The target is small ubiquitin-related modifier (SUMO).

Target sequence: MANKKPKEGVKTENNDHINLKVAVQFKIKRHTPLSKLMKAYCERQGLSMRQIRFRFNGQPINETDTPAQLKMEDEDTIDVFQQKTGGVY

Starting minibinder sequence: SDDDNFVVTIFDDGTITIKRARVVDESEVPPAVAAAFRADANVVRIPFPDGELIKIKEPDLGATFVKDPNTGIAYLLEPDGEIVEFDADDDDDN

Computed backbone of the complex, before any changes:
């Protein structure tokens, strides 16, 4: 029931002008470590880095990975997963 | 430094998207977007016929985002004055 996972890609209506609920945007270069992205995500969502996992094309993303190393291209998405059973309250 | 710029967008629903961006001169920026960059507020909504142009300035990151709702093209102004252009619409439109 408390299953919160984003779909691959954007969870939005497929048509019309969709109002984007943008939390944060910033520029990175293809050789910039993705740790900046991971930190920004955690701050905006109020989550711990230890409770979430980032994946790209099914592969885990490390903080030192770069868009170049992962061969990221336009319109790609990063998948975020929360541990459903690993949480300790 | 050249054509290897990406804009990362993190949405309130937790979705993360990567968009390829290109560096542009201020002369390539629509006048309404340029005016929004000059505005002294962190959030500006400027009415357009088909919606509203939205400016958001992130105080901690210093970057300013402006999206043109008519074209879906967005512009990000970095603290160092560099402007990048990217297509902010979903690829899955239509």
């Amino acid at each position: 029931m408390a299953n919160k996972k984003p779909k691959e890609g954007v969870k939005t209506e497929n048509n019309d002008h969709i109002n984007l609920k943008v939390a944060v945007q910033f520029k990175i270069k293809r050789h910039t470590p993705l740790s900046k992205l991971m930190k920004a995500y955690c701050e905006r969502q109020g989550l711990s880095m230890r409770q979430i996992r980032f994946r790209f094309n099914g592969q885990p993303i490390n903080e030192t990975d770069t868009p170049a190393q992962l061969k990221m291209e336009d319109e790609d998405t990063i998948d975020v997963f929360q541990q459903k059973t690993g949480g300790v309250y | 430094s050249d054509d290897d710029n990406f804009v990362v967008t993190i949405f309130d629903d937790g979705t993360i998207t990567i968009k390829r961006a290109r560096v542009v001169d201020e002369s390539e920026v629509p006048p309404a977007v340029a005016a929004a960059f000059r505005a002294d507020a962190n959030v500006v909504r400027i009415p357009f016929p088909d919606g509203e142009l939205i400016k958001i300035k992130e105080p901690d990151l210093g970057a300013t985002f402006v999206k043109d709702p008519n074209t879906g093209i967005a512009y990000l102004l970095e603290p160092d004055g560099e402007i990048v252009e990217f297509d902010a619409d979903d690829d899955d439109d239509n």

All structures and outcomes below are computed predictions, and none has been checked by experiment.

What do I56R and E58D do to the starting binder? The modelled interaction gets stronger, and this variant becomes the parent, the best design so far, on which further edits are made. The binder's E58 lies against target V24, while the shorter D58 forms a salt bridge with target R44. Position 56 has no lasting contact before or after. The new charge pair may explain the gain, though the two edits are not tested apart.

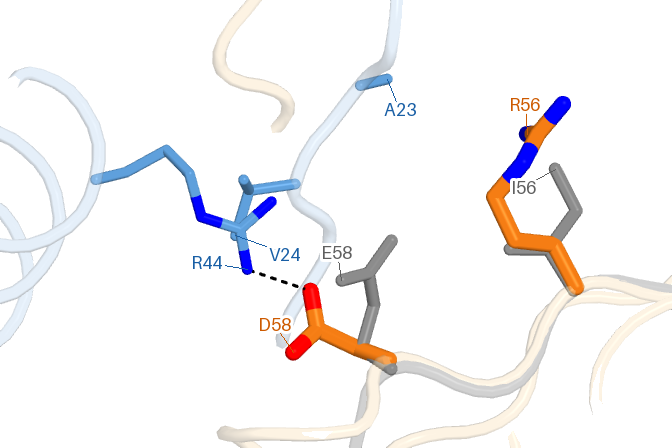
E58D and I56R near target A23, V24 and R44, with old side chains in gray, new ones in orange and target residues in blue. These views use one predicted model apiece and draw its polar contacts as dashes; only those that persist from model to model count as bonds in the text.

How does D12I fare, in the loop after the binder's first strand? It comes out ahead in the prediction and becomes the parent. In the previous parent, D12 only rests against target K21, whereas I12 makes a backbone hydrogen bond with K21 and also touches target A23. An uncharged side chain may let this loop settle more easily against the target's backbone.

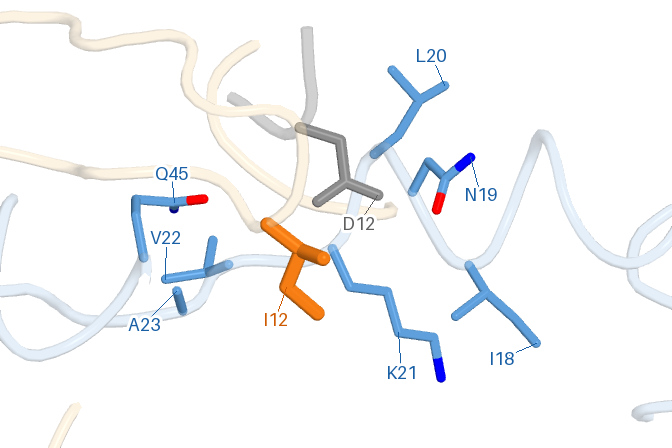
D12I beside target L20, K21, V22 and A23.

What about F11Q, next door on the first strand? The modelled interaction gets weaker, so F11 stays. The binder's F11 sits against target V22 and makes a backbone hydrogen bond to target Q45. Glutamine gives up both and touches target K21 instead, while binder G14 loses its hydrogen bond to target Y41. The aromatic ring probably suits this nonpolar spot and helps position the loop that follows.

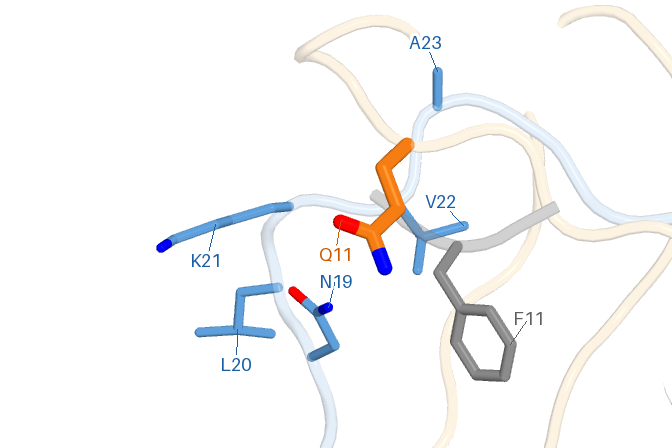
F11Q with target residues N19 through A23.

Do F6L and E52W make a difference? The prediction is essentially level, and the parent is kept. Like the phenylalanine it replaces, binder L6 pairs its backbone with target I28 and leans on target R30 and P67. Position 52 stays clear of the target. A smaller hydrophobic side chain seems adequate at position 6.

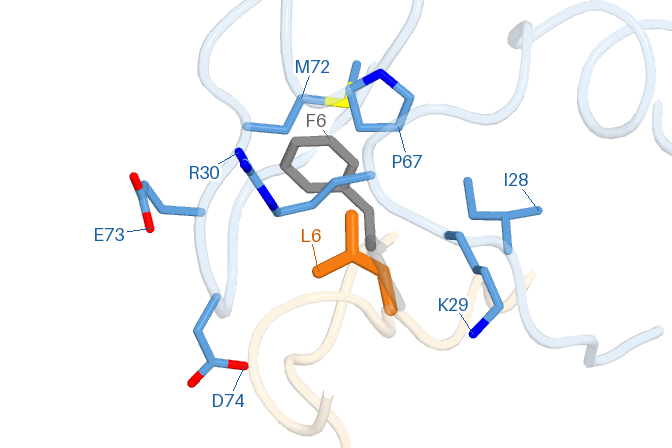
F6L near target I28, R30, P67 and E73.

What happens with I16T and L61T? The variant falls far behind in the prediction and is dropped. In the parent, I16 on the binder's second strand nestles among target L37, Y41, F54, I78 and V80, while loop residue L61 covers target V24 and F26. The variant cannot be placed reliably on the target, so its contacts are unknown. Smaller, more polar threonines plausibly serve these greasy surfaces poorly, but either edit could be responsible.

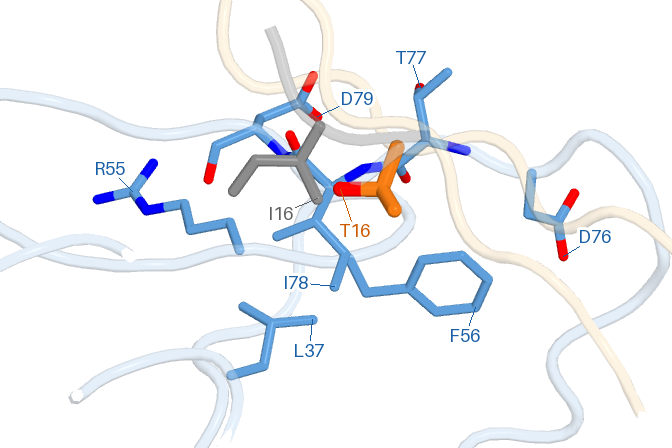
I16T laid onto the earlier design's pose, near target L37, F56 and I78.

And L61D by itself? The modelled interaction gets weaker, and the leucine is retained. Binder D61 no longer holds onto target V24 and F26, and the backbone hydrogen bonds from binder F11 and G14 to target Q45 and Y41 also disappear. A charged side chain is likely a poor partner for this hydrophobic patch.

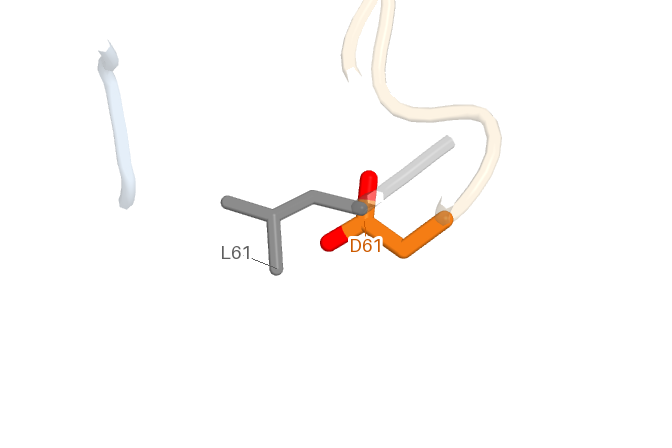
L61D, with the old binder laid onto the new pose and no target residue close enough to draw.

Where do R45K and I46M lead? The prediction hardly moves, and neither edit is kept. Both positions, on the binder's third strand, lack a stable contact with the target before and after, and both swaps preserve the side chain's general character.

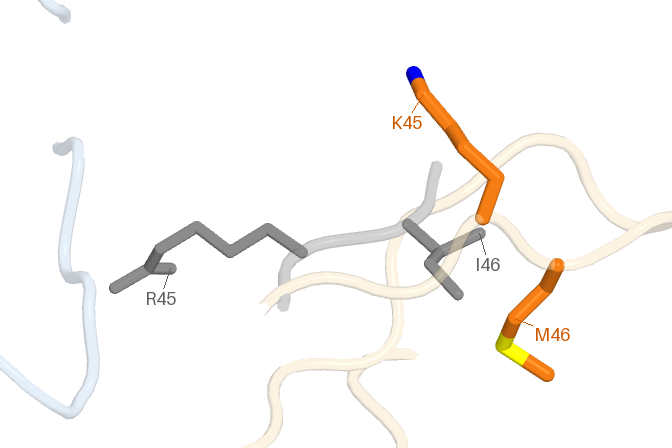
R45K and I46M, with the old binder laid onto the new pose and no target residue in range.

What does I12S do? It finishes about even in the prediction, so the parent keeps I12. Serine gives up the isoleucine's packing against target K21 and A23, but preserves the backbone pairing with K21 and adds a hydrogen bond to that residue's backbone. Hydrophobic bulk thus looks optional at binder position 12, where two quite different uncharged residues serve equally well.

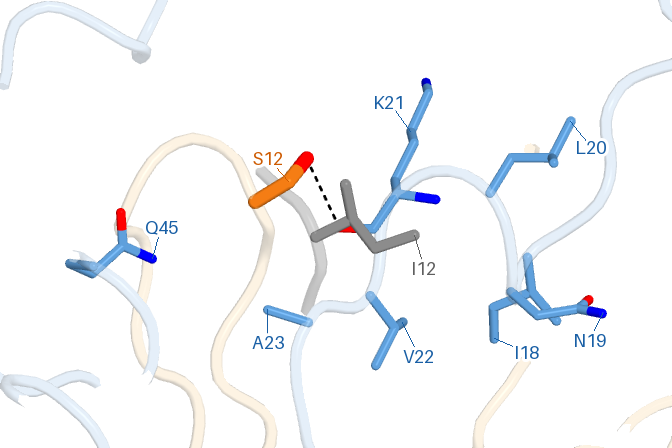
I12S beside target L20, K21, V22 and A23.

How do K19R and V43F perform together? The modelled interaction gets stronger, making this the new parent. On the binder's second strand, R19 still lies against target E75 but lacks the lysine's salt bridge. Binder F43 reaches target N19, where valine had no regular contact. The added aromatic surface may help, though the pair does not show which edit matters.

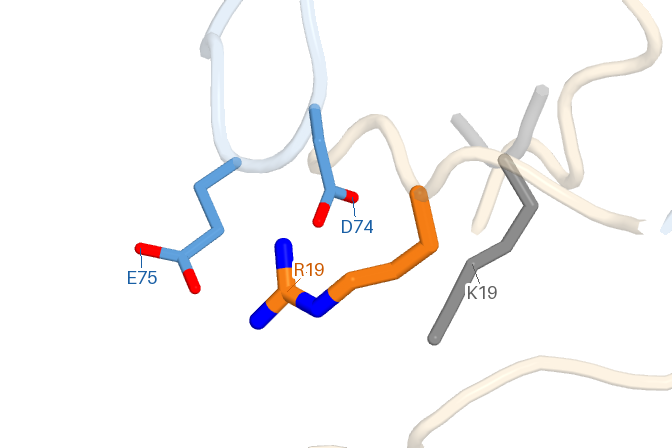
K19R next to target D74 and E75.

What comes of I12D with D90A? The pair comes out behind in the prediction and is set aside. In this parent, binder I12 touches target L20, K21, V22 and A23. Aspartate keeps the backbone bond to K21 but loses V22 and A23, while A90 in the binder's tail picks up target E75. The result fits a preference for an uncharged position 12, although D90A may contribute.

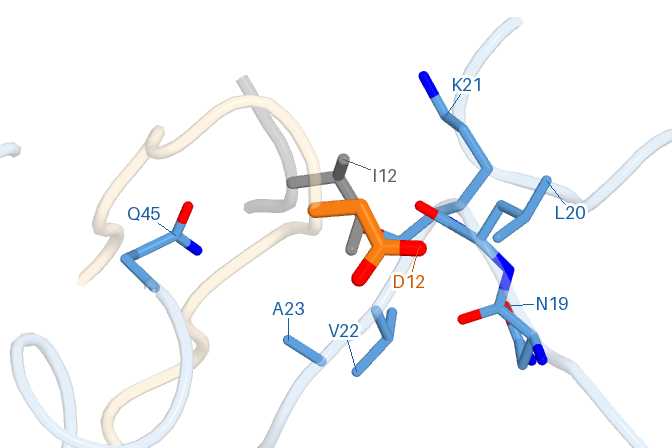
I12D with target residues N19 through A23 and Q45.

And I12D with E78L? The modelled interaction gets weaker, leaving the parent in place. Binder D12 now touches only target K21. L78 still rests on target K27 but cannot make the glutamate's hydrogen bond to its backbone. Binder F6 also loses target M72 and E73, and binder G14 loses target Y41, while binder F11 gains target L20. Aspartate at 12 is again a suspect, but the missing hydrogen bond could matter too.

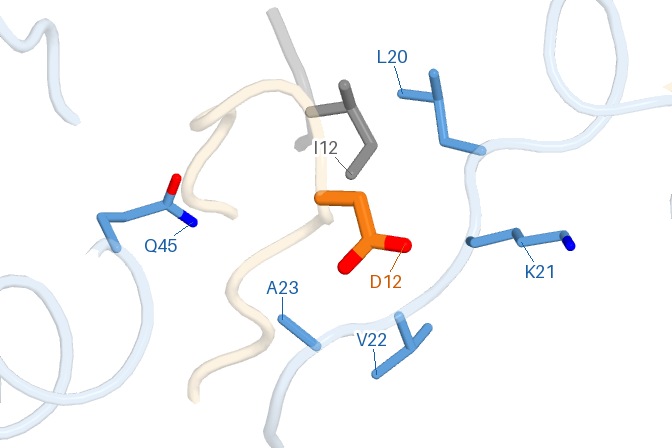
I12D near target L20, K21, V22 and A23.

What is the effect of D4N and A63V? They come out ahead in the prediction, and both pass into the parent. Binder N4 keeps its backbone pairing and packing with target R30 but gives up the salt bridge. Position 63 only grazes target Q25 either way, yet binder V7 and L76 now press against Q25. Closer packing there may outweigh the lost charge pair, though neither edit can be credited alone.

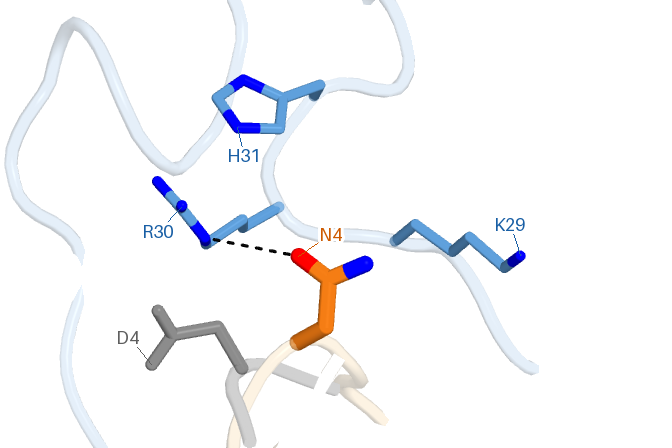
D4N beside target K29, R30 and H31.

How about R45A and V84W? The modelled interaction gets much weaker, and the variant is discarded. Binder W84 contacts target K27 just as valine does, and A45 merely brushes target N15. Elsewhere, binder N5 loses target K27, and binder V7 and R56 lose target Q25, while binder F11 and I18 gain contacts. The bulky tryptophan may disturb the fit around K27, or alanine may unsettle the binder's own sheet. The contacts do not fully explain so large a drop.

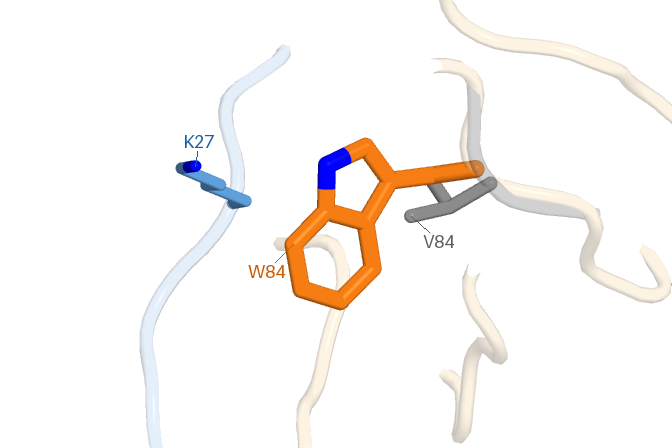
V84W next to target K27.

What do P47I and F48H bring to the binder's third strand? They come out behind in the prediction and are not kept. Neither original residue holds a contact with the target. Binder I47 skims target G9 and V10, H48 stays clear, and binder F11 gains target K21. These small shifts do not account for the setback.

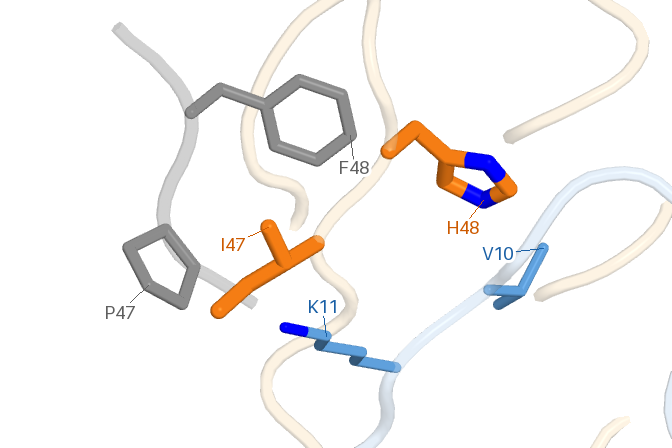
P47I and F48H near target V10 and K11, with the old binder laid onto the new pose.

How does the binder respond to T9Q and I16F? It lands far behind in the prediction, with no dependable placement on the target, so the parent stands. Binder T9 normally touches target V22 and hydrogen-bonds to target Q25, and binder I16 fills the pocket around target L37, Y41 and F54. Phenylalanine may be too large there, just as threonine may be too small and polar. Both substitutions come with a second edit, however, and the longer glutamine could itself be disruptive.

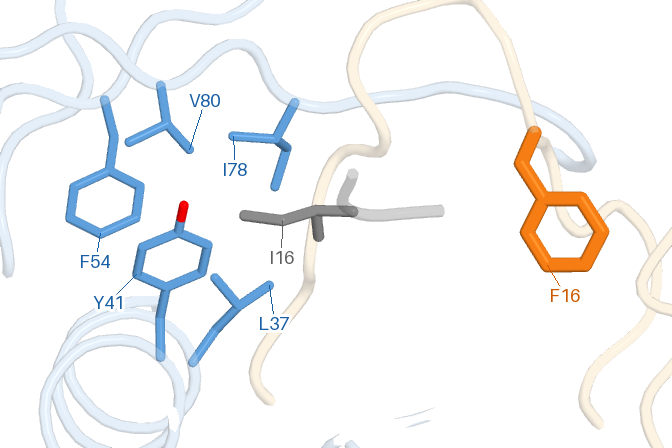
I16F laid onto the earlier design's pose, among target L37, Y41, F54, I78 and V80.

What about E28K and D93E? The modelled interaction is about unchanged, and the parent stays. Binder position 28 is in a loop that does not engage the target, and E93 loses only the aspartate's faint touch on target K21 and V22. Binder F11 gains target K21 to no evident effect.

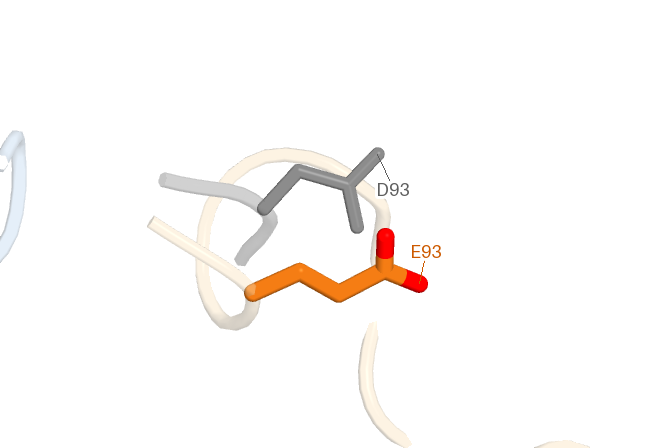
D93E, with no target residue near enough to show.

Do N42H and F48Y shift the result? The prediction stays roughly level, and neither is carried forward. Binder position 42 remains out of contact, while Y48 meets target K4, K5 and P6. Binder F11 gains target K21, and binder F65 loses target Q25. The target's N-terminal tail is probably flexible, so touching it may be worth little.

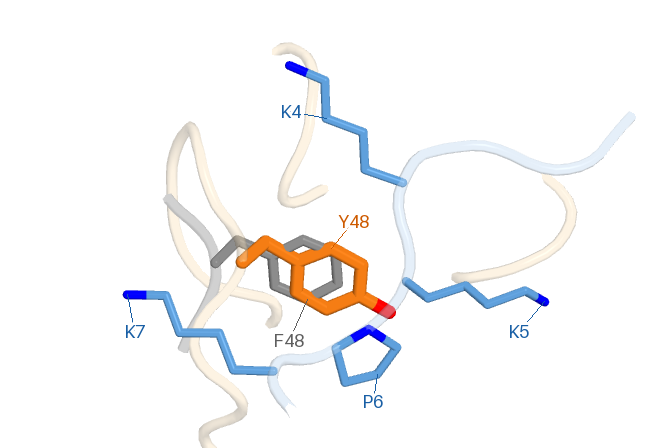
F48Y alongside target K4, K5, P6 and K7.

The best design overall is the parent produced by D4N and A63V, which also carries D12I, K19R, V43F, I56R and E58D. It comes out far ahead of the start in the prediction, with a confidently modelled interface.

Final sequence: SDDNNFVVTIFIDGTITIRRARVVDESEVPPAVAAAFRADANFVRIPFPDGELIKRKDPDLGVTFVKDPNTGIAYLLEPDGEIVEFDADDDDDN

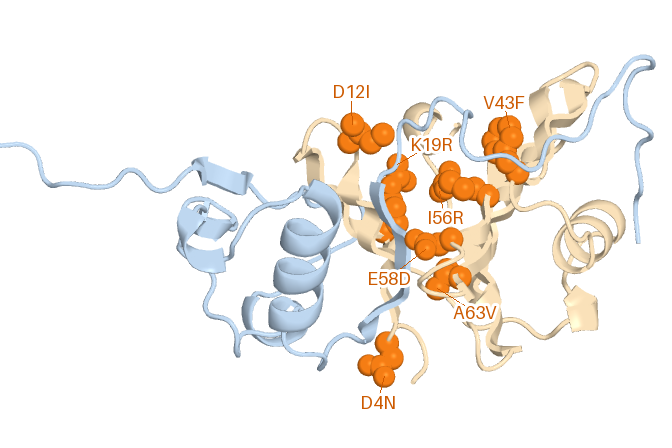
The whole final complex, with the target in pale blue, the binder in pale orange and the side chains that differ from the start as orange spheres.

Against this target, the predictions favor a binder that pairs backbone with backbone, using positions 4 to 12 along target K21 to R30, and positions 16 and 18 along target E75 to I78. Hydrophobic side chains accompany that pairing: phenylalanine or leucine at binder position 6, V8 and I10 toward target L37 and Y41, F11 on target V22, I16 in the pocket by target F54, and L61 over target V24 and F26. Position 12 does best uncharged, as isoleucine or serine.

The favored design also sets binder D58 and D60 against target R44, binder E78 and E82 against target K27, and binder T9 and R56 against target Q25, although none of these is tested alone. The predictions argue against glutamine at 11 and aspartate at 12 or 61. On the less certain evidence of paired edits, they also discourage resizing I16, lengthening T9, adding bulk at 84, trimming R45, or replacing P47 and F48 together.